Scientist: The binder covers a surface made mostly of loops, with bits of helix and strand, on 5-carboxymethyl-2-hydroxymuconate isomerase from Rhodobacterales.

The target sequence is MPHADLKYSPDLSFDPQAMFTAIEQTILAHDSGSGDCKCRSYPAEASNHTHLLIEISMLTKPHRDEAFTRTLRDAIAAAVKHHLTQSCYISLAITYSDAMYLTDRHDVG

The starting design, an 83-residue helical minibinder, is SRAEEIKSQILQVMQKMENLQDELGEVRRDFASGAISQAEYEKRRDRLNFKLDRLDQEEVALYEELARELGEPIQALWAFLHA

A model of the two together, with the target as the first chain:
Amino acid sequence: MPHADLKYSPDLSFDPQAMFTAIEQTILAHDSGSGDCKCRSYPAEASNHTHLLIEISMLTKPHRDEAFTRTLRDAIAAAVKHHLTQSCYISLAITYSDAMYLTDRHDVG
Amino acid sequence: SRAEEIKSQILQVMQKMENLQDELGEVRRDFASGAISQAEYEKRRDRLNFKLDRLDQEEVALYEELARELGEPIQALWAFLHA
């Protein structure tokens, strides 16, 4: 279920597929039952800082408490920094979805 | 009790998910060893991932139901689930 949105300033350059792999593998290493992470990146049209904002969403589960979240947050931030060659601000947010979250598959013949 | 019934349903969902994760592990190993084609791997992986996603949704709904039954936040259910 996890989703990762990478929103970044237009002056920041990185390999998005390497970044996605790093994020997915870090989540799986901390929560093997999470499944694949759906990642996407969004270059900003304009910005006032050199920055990367990473927004992670996951389903609420009892083991995904504050301690788990702090550990995962720090691990993702560390893994992501290995793929950044420019000085920048980094912001990372982990949020949790409830049972109103829908996953489905739309098949076209 | 109703709380124990919900806990039983959660444990059943968790067991089904564990079995599907084991199957996914087997599919990954079969692909890595060359025993199945990439097309067969993708077909089996996608089927298993979809089943896991549906069970994941059911699990979260049951956690919310249990939290309401006990008057606790989801993060506080850990002790009851392991009692």
């Amino acid at each position: 279920m996890p989703h990762a949105d990478l929103k970044y300033s237009p002056d920041l350059s990185f390999d998005p597929q390497a970044m996605f792999t790093a994020i997915e593998q870090t989540i799986l290493a901390h929560d093997s039952g999470s499944g694949d992470c759906k990642c996407r990146s969004y270059p900003a049209e304009a910005s006032n800082h050199t920055h990367l904002l990473i927004e992670i969403s996951m389903l609420t589960k009892p083991h995904r408490d504050e301690a788990f979240t702090r550990t995962l947050r720090d691990a993702i931030a560390a893994a992501v920094k290995h793929h950044l060659t420019q000085s920048c601000y980094i912001s990372l947010a982990i949020t949790y979805s409830d049972a109103m979250y829908l996953t489905d598959r739309h098949d076209v013949g | 009790s109703r709380a124990e019934e919900i806990k039983s349903q959660i444990l059943q969902v968790m067991q089904k998910m564990e079995n599907l994760q084991d199957e996914l592990g087997e599919v990954r190993r079969d692909f890595a060893s060359g025993a199945i084609s990439q097309a067969e791997y993708e077909k089996r992986r996608d089927r298993l991932n979809f089943k896991l996603d549906r069970l994941d949704q059911e699990e979260v709904a049951l956690y919310e139901e249990l939290a309401r039954e006990l008057g606790e936040p989801i993060q506080a259910l850990w002790a009851f689930l392991h009692a």

Colleague: All the structures and outcomes we discuss are computed rather than measured. Swapped residues always belong to the binder, and the residues they touch belong to the target.

Scientist: The first trial takes Asp53 to Glu and Tyr63 to Phe, both in helix 2. Asp53 rests on Thr103, and Tyr63 on Lys61 and Pro62. Is affinity expected to increase?

Colleague: No, little change is expected, so the starting design stays. Glu53 reaches Met1, forms a salt bridge with Lys38 and hydrogen-bonds to Thr103, without evident benefit. Phe63 keeps the same partners, suggesting the hydroxyl is dispensable.

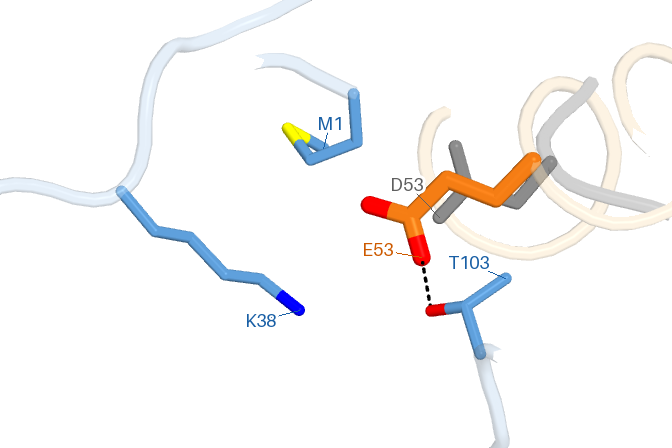
Asp53 to Glu near target Met1, Lys38 and Thr103, with the old side chain gray, the new one orange and target residues blue. Dashes in these pictures mark polar contacts in a single prediction; the description keeps to bonds found in a majority of the models.

Scientist: Evaluate Arg28 to His, Asn49 to Leu, Asp56 to Thr and Glu64 to Val. Arg28 and Asn49 graze Asp36. Asp56 touches Leu59 and pairs with Lys61, while Glu64 hydrogen-bonds to the Ala99 backbone near Asp98.

Colleague: A far worse binder is predicted, with no reliable placement on the target. Losing the salt bridge to Lys61 may contribute, though no swap is isolated.

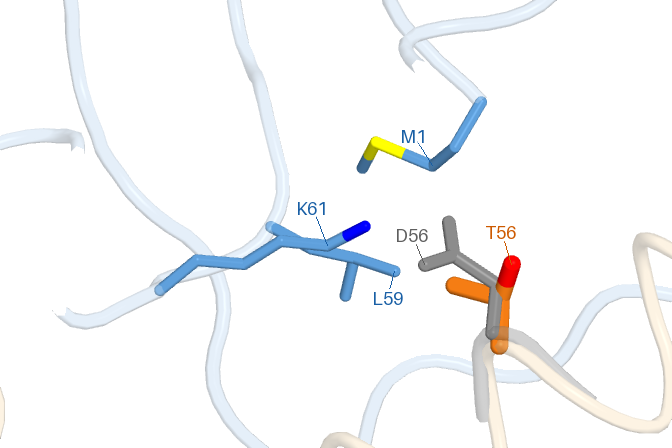
Asp56 to Thr, laid onto the earlier pose, near target Met1, Leu59 and Lys61.

Scientist: Phe50 lies against Asp104 and Arg105, and Ile74, in helix 3, against Thr60, Lys61 and Pro62. Does Phe50 to Asp with Ile74 to Asn make a better binder?

Colleague: No, it is predicted to be on par, and is not kept. Asp50 forms a salt bridge with Arg105, while Asn74 only brushes its loop. A gain may offset a loss.

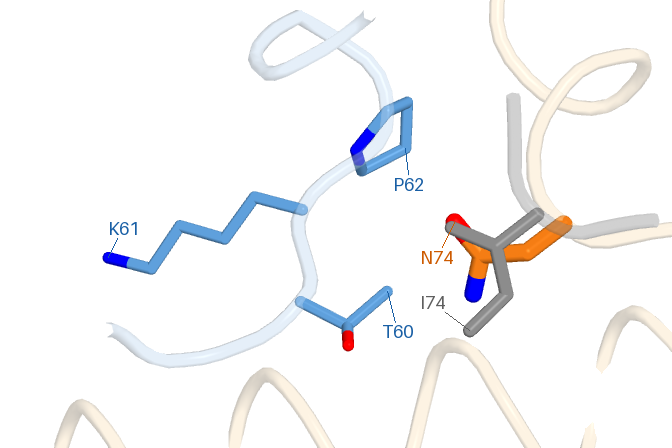
Ile74 to Asn beside target Thr60, Lys61 and Pro62.

Scientist: Would you expect Asp56 to Glu and Trp78 to Tyr to help engagement? Asp56 pairs with Lys61, and Trp78 has no lasting contact.

Colleague: Yes, they are predicted to help, making this the best design so far. Glu56 keeps the salt bridge and Leu59 contact and now also packs against Lys61, plausibly through its extra length. Tyr78 grazes Pro62 and binder Leu77 settles there, so either swap could be responsible.

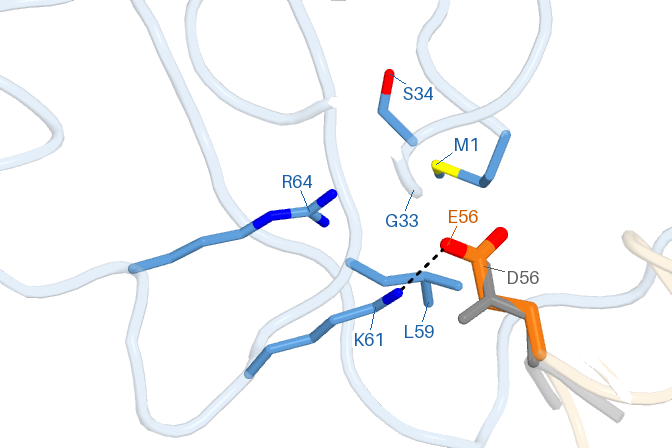
Asp56 to Glu among target Met1, Gly33, Ser34, Leu59, Lys61 and Arg64.

Scientist: Gln15 has no steady partner, and Ile74 covers Thr60 through Pro62. After Gln15 to Met and Ile74 to Asp, does binding go down?

Colleague: Yes, predicted binding falls sharply, and no dependable pose emerges. Since neutral Asn was tolerated at 74, the cost may be in burying a charge against that loop.

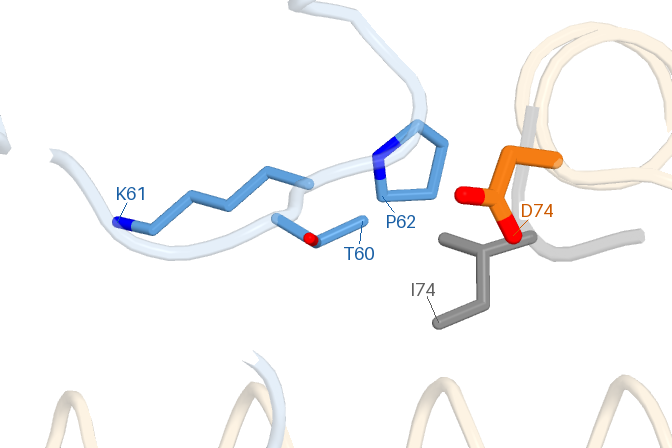
Ile74 to Asp beside target Thr60, Lys61 and Pro62.

Scientist: What happens with Phe50 to Arg, Asp53 to Leu and Gln57 to Asn? Phe50 meets Asp104 and Arg105. Asp53 now pairs with Lys38 and touches Thr103, and Gln57 lies on Leu102 and Thr103, hydrogen-bonding to the latter's backbone.

Colleague: Predicted binding deteriorates. Arg50 puts a positive charge beside Arg105, Leu53 packs on Thr103 and Asp104 but loses the salt bridge, and the shorter Asn57 hardly reaches Thr103. Each could contribute.

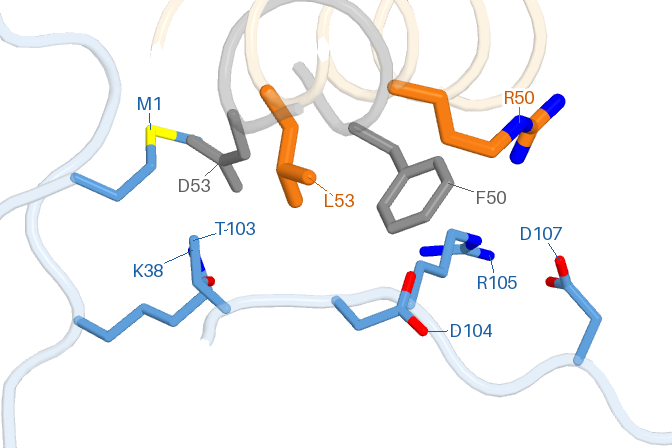
Asp53 to Leu and Phe50 to Arg near target Lys38, Thr103, Asp104 and Arg105.

Scientist: Are Gln57 to Leu, Glu59 to Met and Tyr63 to Asp expected to raise affinity? Gln57 holds Thr103, Glu59 pairs with Lys61, and Tyr63 covers Lys61 and Pro62.

Colleague: No, a large decrease is expected, with no trustworthy pose. Lys61 loses both an acidic partner and an aromatic cover, which may explain it.

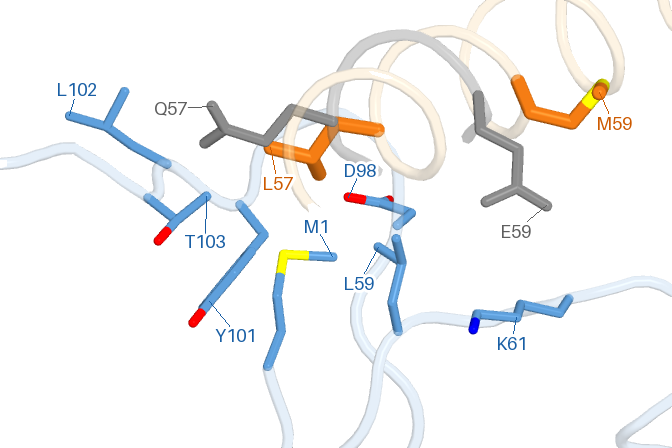
Gln57 to Leu and Glu59 to Met near target Lys61, Leu102 and Thr103.

Scientist: Evaluate Asp53 to Gln, Glu64 to Trp and Ile74 to Glu. The old residues meet Lys38 and Thr103, Ala99, and Thr60 through Pro62, respectively.

Colleague: A much worse binder is predicted, without a settled position. An acid at 74 is again a suspect, but so are the lost charge at 53 and the bulk at 64.

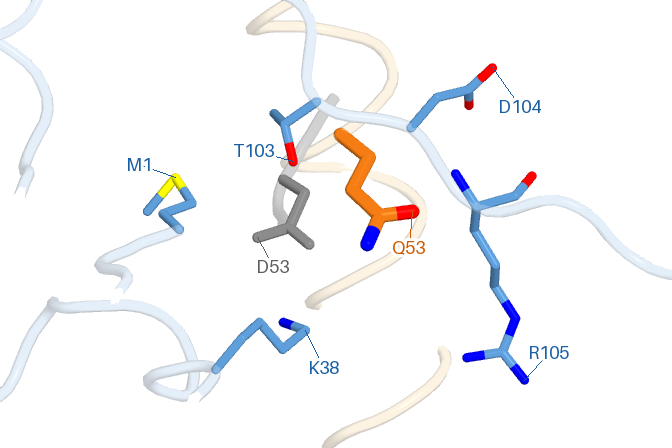
Asp53 to Gln near target Met1, Lys38 and Thr103.

Scientist: Is the version with Gln21 to Met, Tyr63 to Phe, Ile74 to Tyr and Leu77 to Ile better? Gln21 grazes Gly33, and the others all touch Pro62.

Colleague: No, it is predicted to be far poorer, and its pose is uncertain. Phe63 was tolerated earlier, so crowding from Tyr74 or the branched Ile77 seems likelier, though Met21 cannot be excluded.

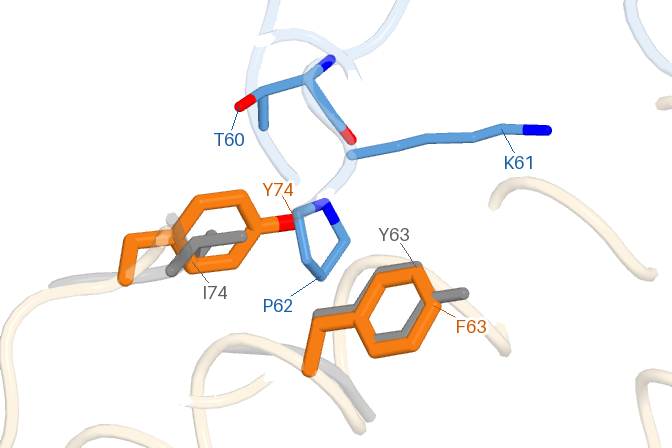
Ile74 to Tyr and Tyr63 to Phe around target Thr60, Lys61 and Pro62.

Scientist: Would Gln21 to Tyr, Arg54 to Gln, Glu56 to Ala and Gln57 to Ala help? Gln21 skims Gly33, Arg54 has no steady partner, Glu56 grips Leu59 and Lys61, and Gln57 meets Leu102 and Thr103.

Colleague: No, they should greatly hinder engagement, and the prediction finds no convincing pose. The alanines probably strip too much from the contact face of helix 2.

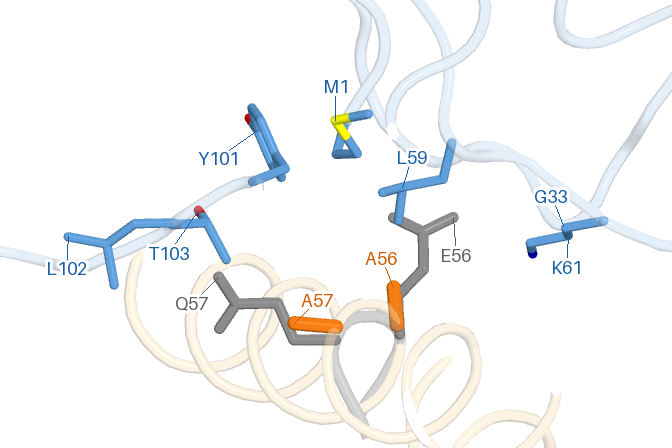
Glu56 to Ala and Gln57 to Ala near target Leu59, Lys61, Leu102 and Thr103.

Scientist: Does binding drop after Asp53 to Asn, Arg54 to Glu, Glu56 to Gln and Glu59 to Asp? Asp53 pairs with Lys38, both glutamates pair with Lys61, and Arg54 is free.

Colleague: Yes, it is predicted to drop steeply, leaving no clear pose. The amides keep the acids' shape but lack their charge, hinting that charge matters here. The shorter Asp59 may also fall short of Lys61.

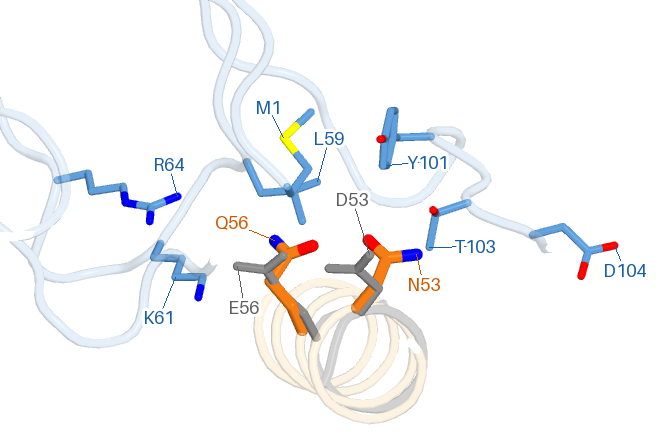
Glu56 to Gln and Asp53 to Asn, laid onto the earlier pose, near target Met1, Lys61 and Thr103.

Scientist: What happens with Asn49 to Glu, Arg54 to Gln, Gln57 to Met and Gln75 to Leu? Asn49 hydrogen-bonds to Asp36, Arg54 is free, Gln57 holds Leu102 and Thr103, and Gln75 touches Asp65.

Colleague: Predicted binding improves, giving a new best design so far. Gln54 takes over the hydrogen bond to the Thr103 backbone, and Met57 lightly touches Tyr101 and Thr103. Leu75 adds Pro62, whose ring suits a nonpolar neighbor. These changes may outweigh placing Glu49 beside the like-charged Asp36.

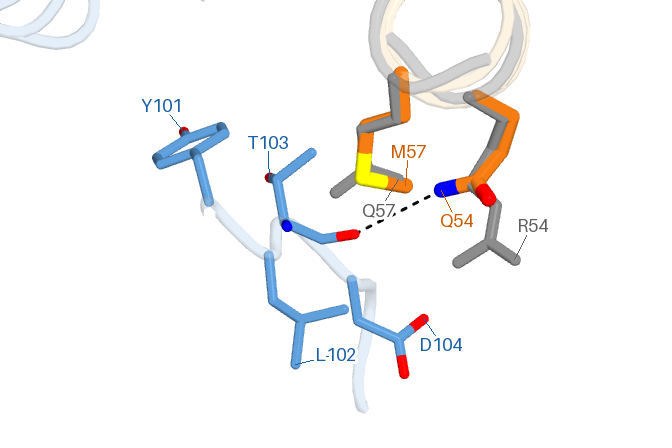
Gln57 to Met and Arg54 to Gln along target Tyr101 through Asp104.

Scientist: Are Tyr63 to Lys, Leu75 to Glu and Tyr78 to Leu expected to increase affinity? All touch Pro62, and they also meet Lys61, Asp65 and His63, respectively.

Colleague: No, a large decrease is expected, with no secure pose. Lys63 would face Lys61 and Glu75 would face Asp65, so repulsion may compound the loss of nonpolar cover.

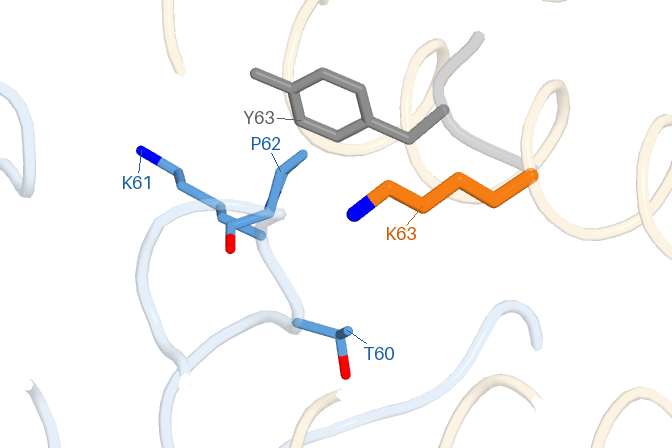
Tyr63 to Lys beside target Thr60, Lys61 and Pro62.

Scientist: Evaluate Gln38 to Arg, Leu70 to Met and His82 to Phe. None has a steady contact.

Colleague: A better binder is predicted, and it becomes the best design so far. Of the new residues, only Phe82 reaches the target, brushing Pro62. Binder Gln21 now packs on target Leu28 and hydrogen-bonds to the Ser34 and Gly35 backbone. The contacts don't explain how these swaps bring that about.

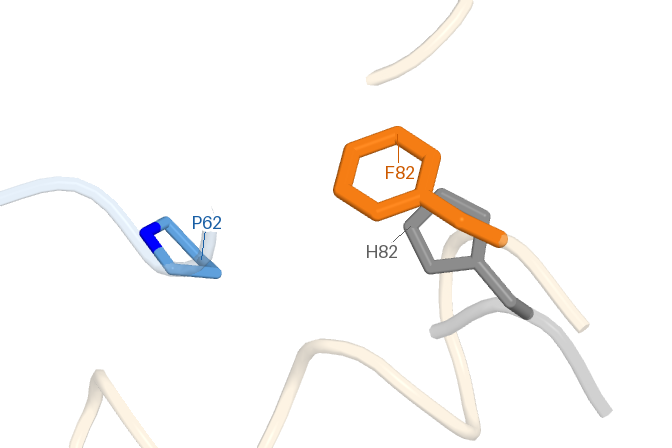
His82 to Phe near target Pro62.

Scientist: Does Met17 to His, Leu52 to Arg, Glu56 to His and Tyr63 to Val make a better binder? Met17 skims Gly33 through Gly35 and Lys61, and Leu52 rests on Asp36. Glu56 pairs with Lys61 and bonds to the Met1 and Gly35 backbone, while Tyr63 covers Lys61 and Pro62.

Colleague: No, a far poorer one is predicted, with no credible placement. Removing both the acid and the ring beside Lys61 is a likely cause.

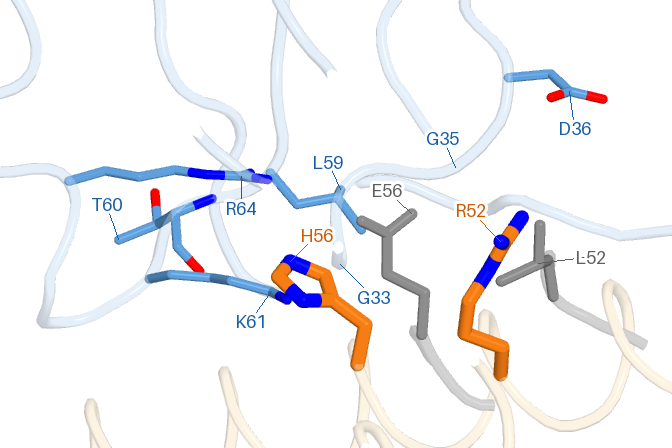
Glu56 to His and Leu52 to Arg near target Gly35, Asp36, Leu59 and Lys61.

Scientist: Would you expect Glu18 to Arg and Glu49 to Asn to help? Glu18 hydrogen-bonds to Ser32, and Glu49 sits against Asp36.

Colleague: No, they are predicted to hinder engagement. Asn49 regains its hydrogen bond to Asp36, but Arg18 has no steady partner, and binder Gln21 loses its hold on Leu28, Ser34 and Gly35. Loosening helix 1 may cost more than the relieved repulsion gains.

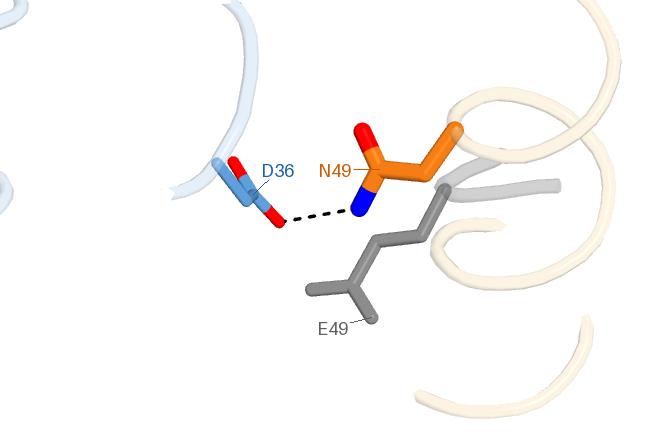
Glu49 to Asn beside target Asp36.

Scientist: Which design is best overall?

Colleague: The one carrying Gln38 to Arg, Asn49 to Glu, Arg54 to Gln, Asp56 to Glu, Gln57 to Met, Leu70 to Met, Gln75 to Leu, Trp78 to Tyr and His82 to Phe. It is predicted to bind far better than the start, with a confidently modelled interface.

Its sequence is SRAEEIKSQILQVMQKMENLQDELGEVRRDFASGAISRAEYEKRRDRLEFKLDQLEMEEVALYEELAREMGEPILALYAFLFA

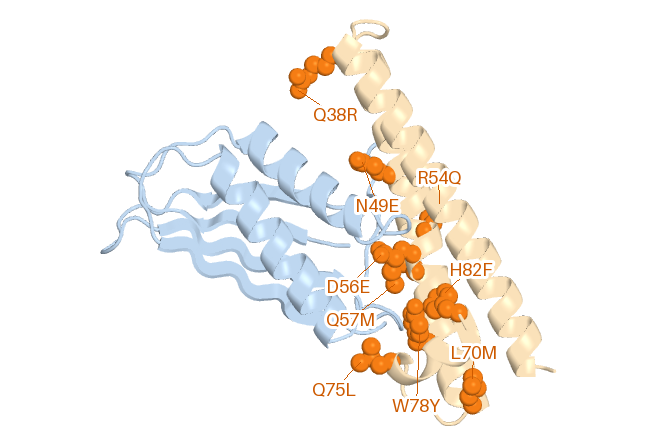
The final complex, with the target pale blue, the binder pale orange and side chains that differ from the start as orange spheres.

Scientist: What does this target want from a binder?

Colleague: The predictions favor acids at binder positions 56 and 59, preferably glutamate, for target Lys61, and an acid at 53 for Lys38. They favor an aromatic ring at 63, with Ile74, Leu75, Leu77, Tyr78 and Leu81 forming a largely nonpolar cover around target Pro62. In helix 1, Glu18 and Gln21 supply hydrogen bonds to the target's Ser32 through Gly35 loop, while a long, unbranched side chain at 57 suits the stretch around Thr103.

They disfavor neutralizing those acids, losing the ring at 63, putting an acid or a bulky ring at 74, and setting a positive charge against target Lys61 or Arg105. Because the swaps came in groups, each preference remains an inference.